Mutating a minibinder against L-fuculose phosphate aldolase

The target was L-fuculose phosphate aldolase from Gammaproteobacteria, an enzyme of fucose breakdown.

Target sequence, possibly a single domain: MEWRKERGQLIAALHGMDSAQLSPGASGNASVKTADGGMLISATGQVAAHARPLDLVYIDAKGKTGDGQLKPSSEWRMHWQIYQDHPSAGGIVHCHSRFATVLACQRRSIPAFHYMVAIAGGDSIPCAPYALYGSEALSQEVSRTLFERKACLLANHGQIAYNSDPVKALSLAKEVEALAANYYYSLQNGGPTLLSEQEMRDVLSQYANYGCQK

Starting minibinder, 73 residues: MILSDEEVRRIIAAARSPEELLEELKRAGEEAAASGDPLVLESFKKKAARGLEEAGKPELFDQFREIYRALRQ

Co-folded model of the target and the binder:
């Protein structure tokens, strides 16, 4: 079985999506980059808790799924486009987690209400414009929105996060959901006080230095 | 040499027109691409996109994205 390490990482991420309650039913999907420039992705209809290494679908560097495999997630195009545009991406998690989805259905970005928004690489977690699920248009909007961030909301849809591997992408998706929940409640409670541009620059600077030390 | 966020901001602030700005970003991107390391070019891309947003020039983002994609090939 090719890509044993990658399959193991993706399975861990899929099971982790279930245990973190980010993937109600079969709504989420995740992928891992392969060294040949392709990817492994969850199959269409895959329940995250039950994913097995042989259930994963390989898509090659040209975006071709080859014969004899399960059908890949209907949302595979946006995973593919992210890997094409973002060489640092090694894993992607997409889910319809509750609070991220609440904000996404308002087409609302998450602003600098909490310093931890910096984990996505900037002073916000943006919301990509609406496009039909599984479409090329959605894949372009998501990859564009992630041009300067590692995570975003998808208008009327959910969230997507990438990182160097799918387990780290899952960790980022968990933080996005936690931020979305806190932001939602802050809005209900009179709205948050935002960090200033300078305060967020300081946070981003400290985050960059912290990562270098580890 | 890897350009810092501040160096990218200076490039953006110094440009006198949208066309000059995109040409300067393309030139800097070509230098990053010449390293042969796609992570160097990706780092530059993220800084340029952030700088365009901070400078209030998000309308140039799509044109810069096409420049980046061409350099990736």
């Amino acid at each position: 079985m090719e890509w044993r390490k990658e399959r193991g990482q993706l399975i861990a991420a899929l099971h982790g999506m279930d245990s973190a309650q980010l993937s109600p039913g079969a709504s989420g999907n995740a992928s891992v980059k392969t060294a040949d420039g392709g990817m492994l992705i969850s199959a269409t209809g895959q329940v995250a808790a039950h994913a097995r290494p042989l259930d994963l679908v390989y898509i090659d560097a040209k975006g071709k799924t080859g014969d004899g495999q399960l059908k890949p997630s209907s949302e595979w195009r946006m995973h593919w486009q992210i890997y094409q545009d973002h060489p640092s991406a090694g894993g992607i998690v997409h889910c319809h987690s509750r609070f991220a989805t609440v904000l996404a259905c308002q087409r609302r970005s998450i602003p600098a209400f909490h310093y931890m928004v910096a984990i996505a690489g900037g002073d916000s977690i943006p919301c990509a414009p609406y496009a039909l699920y599984g479409s090329e248009a959605l894949s372009q909007e998501v990859s564009r929105t992630l041009f300067e961030r590692k995570a975003c909301l998808l208008a009327n849809h959910g969230q997507i996060a990438y990182n160097s591997d799918p387990v780290k992408a899952l960790s980022l998706a968990k933080e996005v959901e936690a931020l979305a929940a806190n932001y939602y409640y802050s809005l209900q409670n009179g709205g948050p006080t935002l960090l200033s541009e300078q305060e967020m620059r300081d946070v981003l600077s400290q985050y960059a230095n912290y990562g270098c030390q580890k | 040499m890897i350009l810092s966020d501040e160096e990218v901001r200076r490039i953006i602030a110094a440009a006198r027109s949208p066309e000059e700005l995109l040409e300067e970003l393309k030139r800097a991107g070509e230098e990053a691409a010449a390293s042969g390391d796609p992570l160097v070019l990706e780092s530059f891309k993220k800084k340029a996109a952030r700088g365009l947003e901070e400078a209030g020039k998000p309308e140039l983002f799509d044109q810069f994205r096409e420049i980046y994609r061409a350099l990736r090939q």

The site comprised the target's H86, P87 and S88 loop and nearby helical residues, including Q84, D85, Q140, R144, F147 and E148. The binder faced it with helices 3 and 4. Every structure and binding effect described here was predicted by computation, not measured. Each design was made from, and compared with, the best so far, called the reference.

For the starting binder, F61E in helix 4 was predicted to hinder binding. F61 had rested against target F147, and with glutamate there the binder could not be placed reliably. Replacing an aromatic ring with a charge probably spoiled a hydrophobic contact.

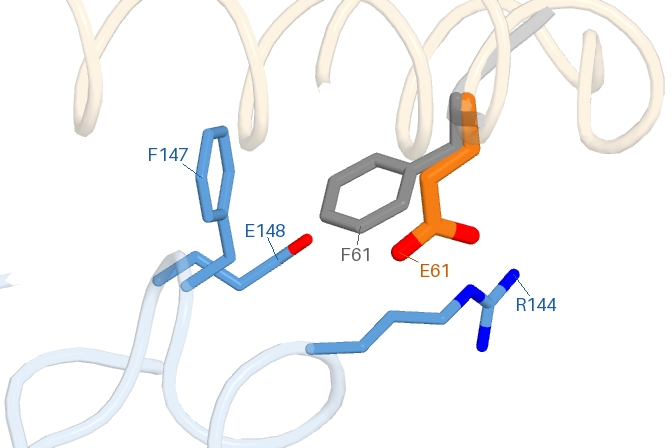
F61E is overlaid on the earlier pose near target R144, F147 and E148, with the old side chain gray, the new one orange and target residues blue. These views use one predicted model apiece and draw its polar contacts as dashes; the discussion ignores those that don't recur across predictions.

With E53R/R65Q/R72V, binding was expected to be comparable. In helix 3, R53 paired with target E148, where E53 had paired with target R149. In helix 4, Q65 still lay against target R144 and F147, while V72 touched target D85 and P87 but lost the hydrogen bond to the Q84 backbone. Binder L39 also left the loop. Gains and losses may have cancelled, and the reference stayed.

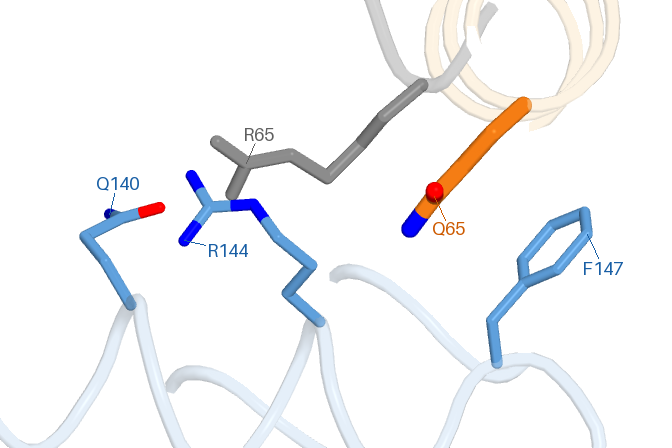
R65Q is shown with target Q140, R144 and F147.

E53S alone likely left the modelled complex formation unaffected. Serine made no lasting contact, so it gave up both the salt bridge to target R149 and the unfavorable closeness to target E148, plausibly an even trade. It was not kept.

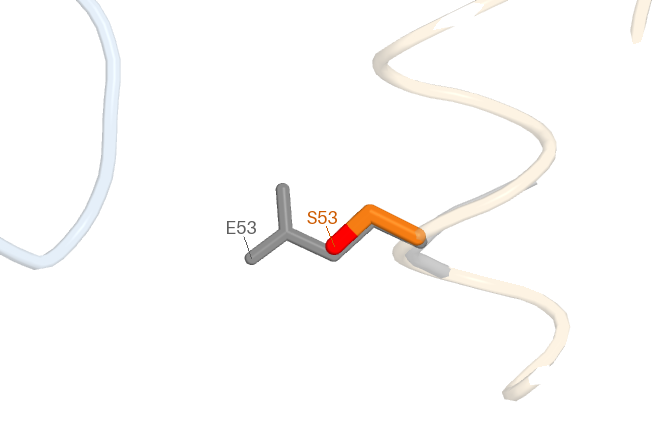
E53S is shown with the old binder overlaid on the new pose and no target residue near enough to draw.

In the predictions, E42W in helix 3 appeared to compromise binding. E42 had nestled against target H86, P87 and S88, hydrogen bonding to both the backbone and side chain of S88. The variant had no dependable pose, probably because bulky tryptophan cannot accept hydrogen bonds as a carboxylate does.

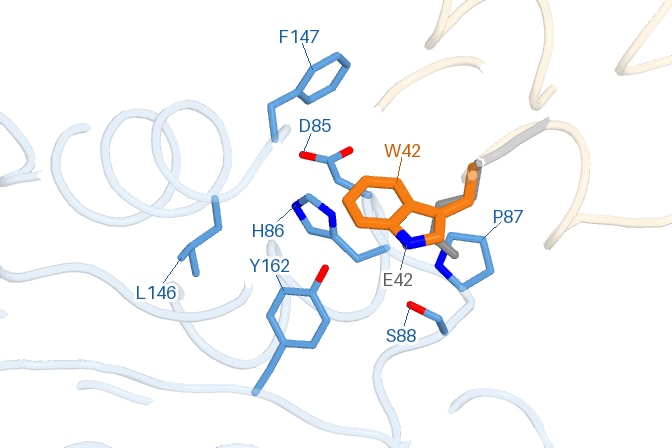
E42W is overlaid on the earlier pose among target residues including H86, P87, S88 and F147.

For this binder, K45M in helix 3 was predicted to help binding greatly. K45 had lain against target F147 and hydrogen bonded to its backbone and to target H86. Methionine kept only the packing. Binder K46 moved against F147, while binder F64 left it and binder A49 left target E148. A nonpolar side chain may have suited this spot because partly burying a lysine can cost more than its hydrogen bonds repay. This design became the reference.

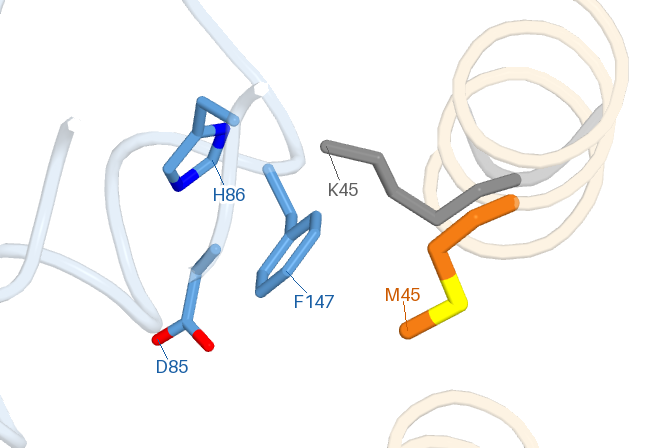
K45M is shown with target D85, H86 and F147.

With L39Q in helix 3, binding was expected to be far poorer. Leucine had covered target P87 and S88, whereas the glutamine variant settled into no reliable position. A polar amide was presumably a poor partner for the nonpolar proline ring.

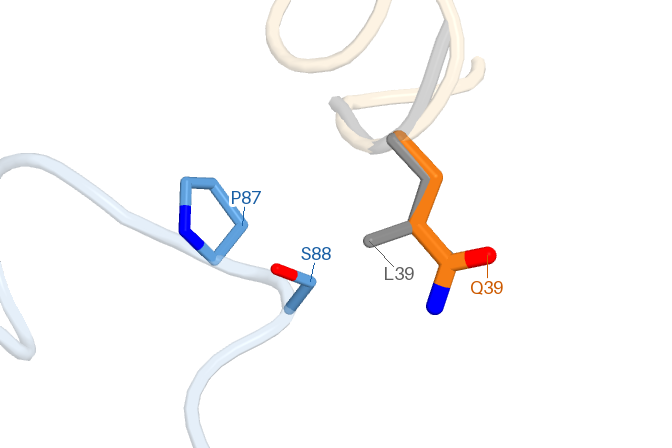
L39Q is overlaid on the earlier pose beside target P87 and S88.

E53S, now made alongside M45, likely favored complex formation in the model. In this reference, E53 still sat near the like charge of target E148 but no longer paired with target R149. Serine, which only grazed E148, may therefore have relieved the repulsion without sacrificing a salt bridge. The same mutation can fare differently in a new background, and this time it was carried forward.

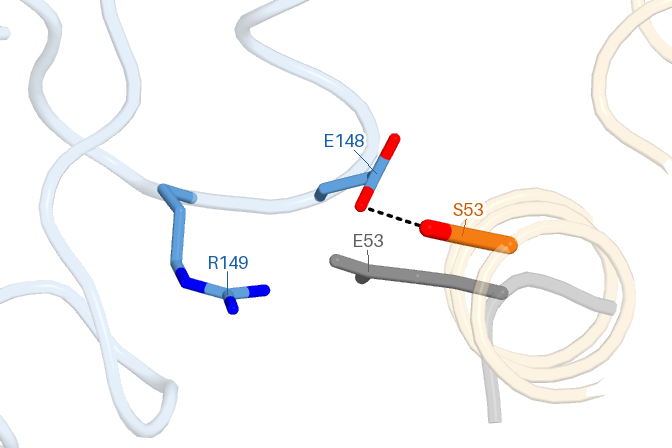
E53S is shown with target E148 and R149.

As computed, D62E in helix 4 appeared to compromise binding. Aspartate and the longer glutamate both formed a salt bridge with target R144, so the contacts did not explain the loss. D62 stayed.

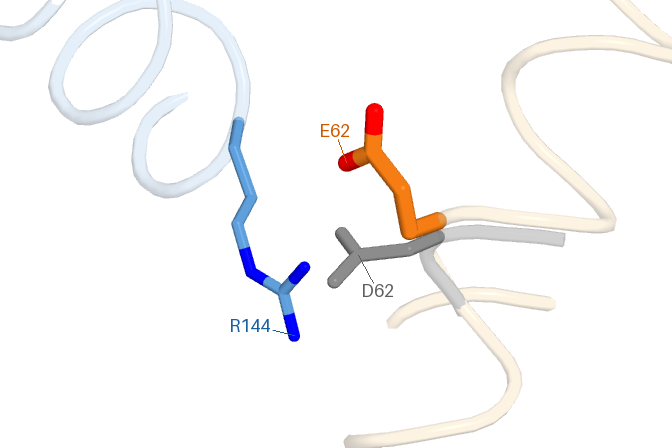
D62E is shown with target R144.

V8I/P38E/F64L was predicted to help binding. E38 in helix 3 leaned on target P87 as proline had, while positions 8 in helix 1 and 64 in helix 4 had no persistent target contact before or after. New hydrogen bonds linked binder K46 to target S88 and binder R65 to target Q140. The fit may have shifted subtly, but no single mutation could be credited. All three entered the reference.

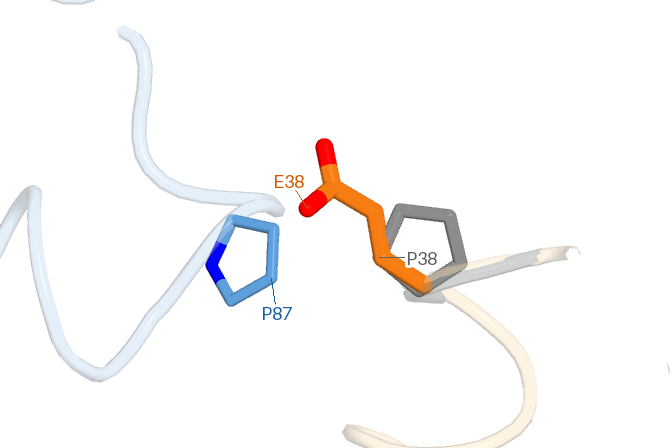
P38E is shown with target P87.

With F61Q, binding was expected to be poorer. The ring had spanned target R144 and F147, whereas glutamine merely brushed target E148. Binder D62 lost its salt bridge to R144, and binder R65 its bond to target Q140. Since a neutral amide also fared badly, the earlier loss with glutamate probably reflected the missing ring and not charge alone.

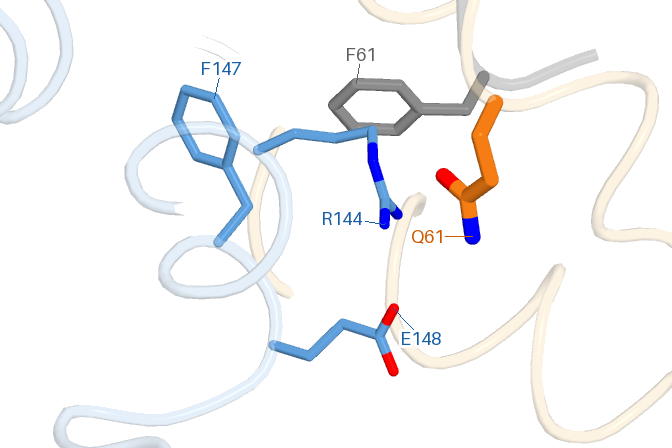
F61Q is shown with target R144, F147 and E148.

R72V on its own likely disfavored formation of the modelled complex. From the end of helix 4, arginine had reached the backbone of target Q84 and lain against target P87. Valine held neither contact, presumably because its side chain is short and cannot donate a hydrogen bond.

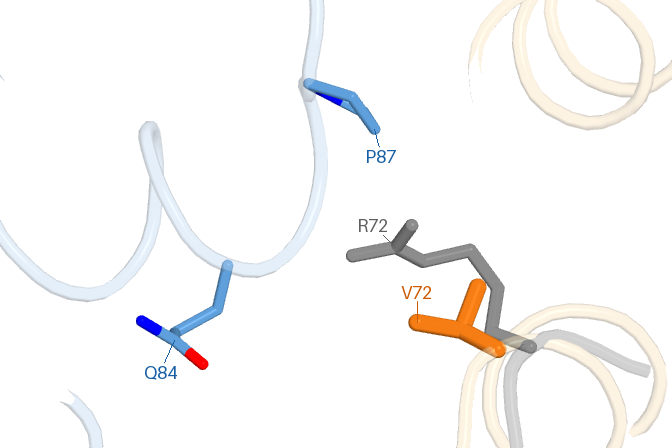
R72V is shown with target Q84 and P87.

In the predictions, S53N appeared to be neutral. S53 by now hydrogen bonded to target E148, and asparagine did likewise with some added packing. Either small, uncharged polar residue seemed acceptable beside that carboxylate, and serine was retained.

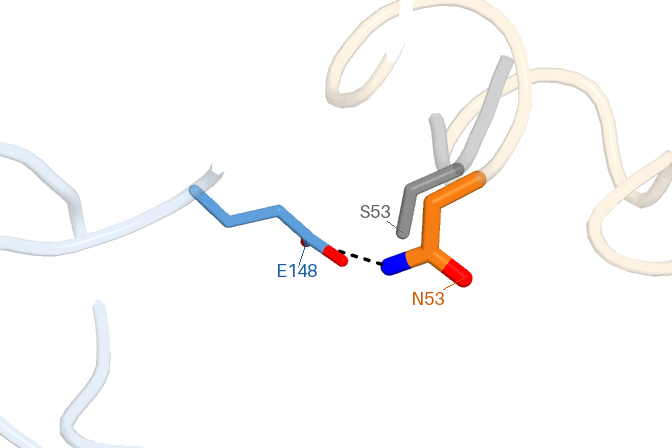
S53N is shown with target E148.

For this binder, R50K/R65K/R72K was predicted to hinder binding. Position 50 in helix 3 remained at the fringe, near target E148. K65 exchanged the bond to target Q140 for a salt bridge with target D85 and contact with target F147, while K72 kept the bond to target Q84 but left P87. Binder R69 lost its links to D85 and Q140, perhaps displaced by K65. Preserving charge did not preserve the network, though no one mutation could be blamed.

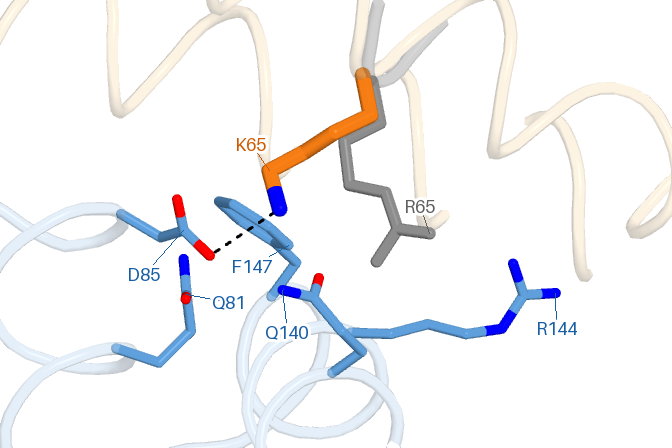
R65K is shown with target Q81, D85, Q140, R144 and F147.

With A14S in helix 1, binding was expected to be comparable. Neither alanine nor serine engaged the target steadily, which probably explained the indifference. The reference was unchanged.

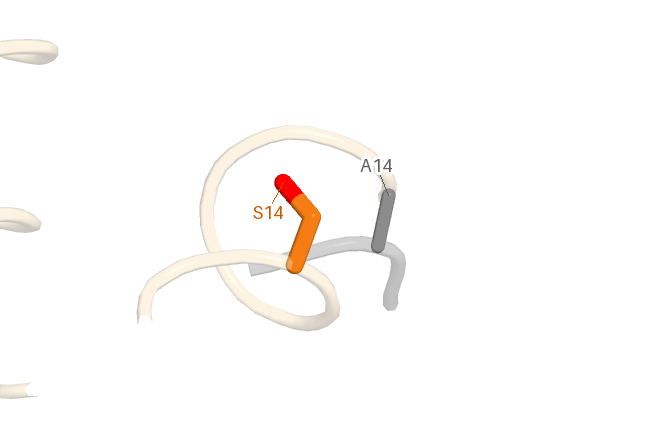
A14S is shown with no target residue near enough to draw.

L39E likely disfavored complex formation in the model. Glutamate still touched target S88 but lost leucine's contact with target P87, and binder K46 lost its hydrogen bond to S88. As with glutamine, the result suggested that P87 needed a nonpolar neighbor at this position.

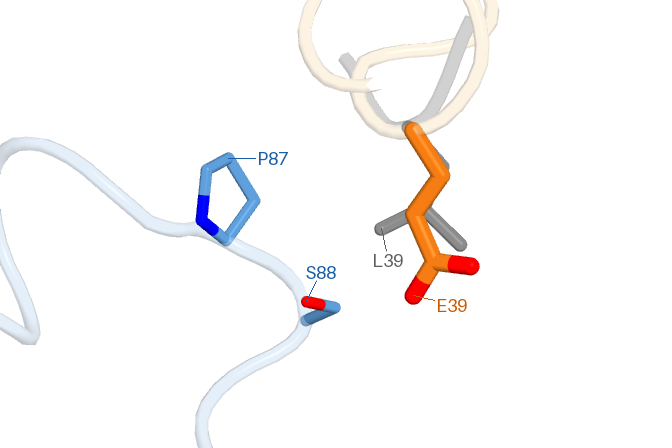
L39E is shown with target P87 and S88.

As computed, L39F appeared to be neutral. Phenylalanine covered target P87 and S88 as leucine had. Taken with the polar variants, this implied that hydrophobic character mattered more here than exact shape. Leucine stayed.

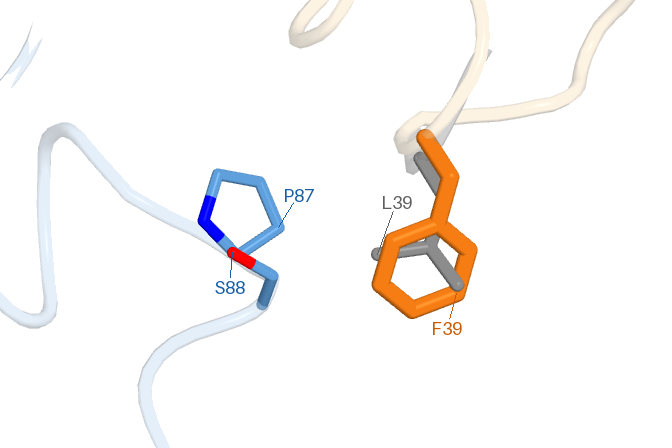
L39F is shown with target P87 and S88.

F61Y was predicted to be binding-neutral. Tyrosine kept a ring against target R144 and F147, consistent with a need for aromatic packing. The salt bridge from binder D62 to R144 disappeared without evident cost, and the mutation was not adopted.

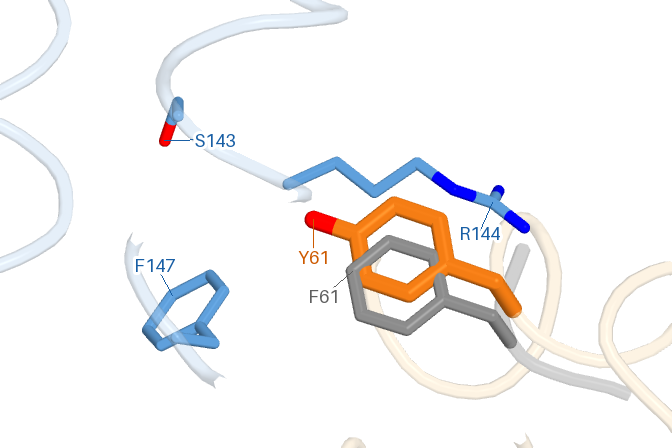
F61Y is shown with target S143, R144 and F147.

The best design overall carried V8I/P38E/K45M/E53S/F64L and was predicted to bind far better than the start.

Final sequence: MILSDEEIRRIIAAARSPEELLEELKRAGEEAAASGDELVLESFMKKAARGLSEAGKPELFDQLREIYRALRQ

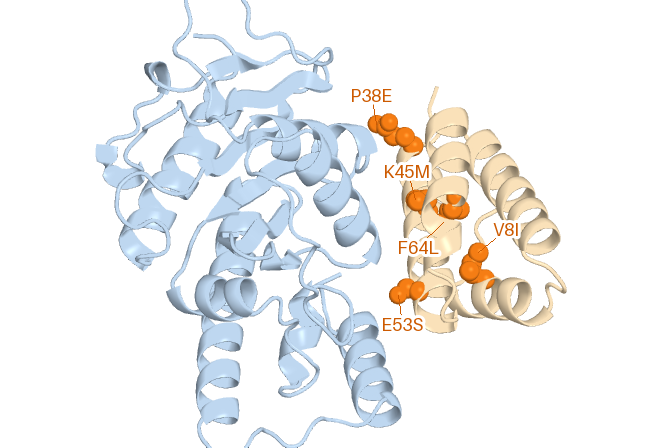
The final complex is shown with the target pale blue, the binder pale orange and the side chains that differ from the start as orange spheres.

The predictions favored nonpolar cover for target F147 and P87. At F147, that meant methionine rather than lysine at binder position 45 and phenylalanine or tyrosine at 61, accompanied by binder Y68, which was never varied. At P87, it meant leucine or phenylalanine at binder position 39. Polar contacts surrounded this packing: binder E42 and K46 met target S88, binder D62 met target R144, binder R65 and R69 met target Q140, with R69 also pairing with target D85, and binder R72 reached the target Q84 backbone. Once M45 was present, serine or asparagine suited binder position 53 beside target E148. The predictions argued against glutamine or glutamate at binder positions 39 and 61, tryptophan at 42, glutamate at 62, valine alone at 72, and replacing the arginines at 50, 65 and 72 together with lysines.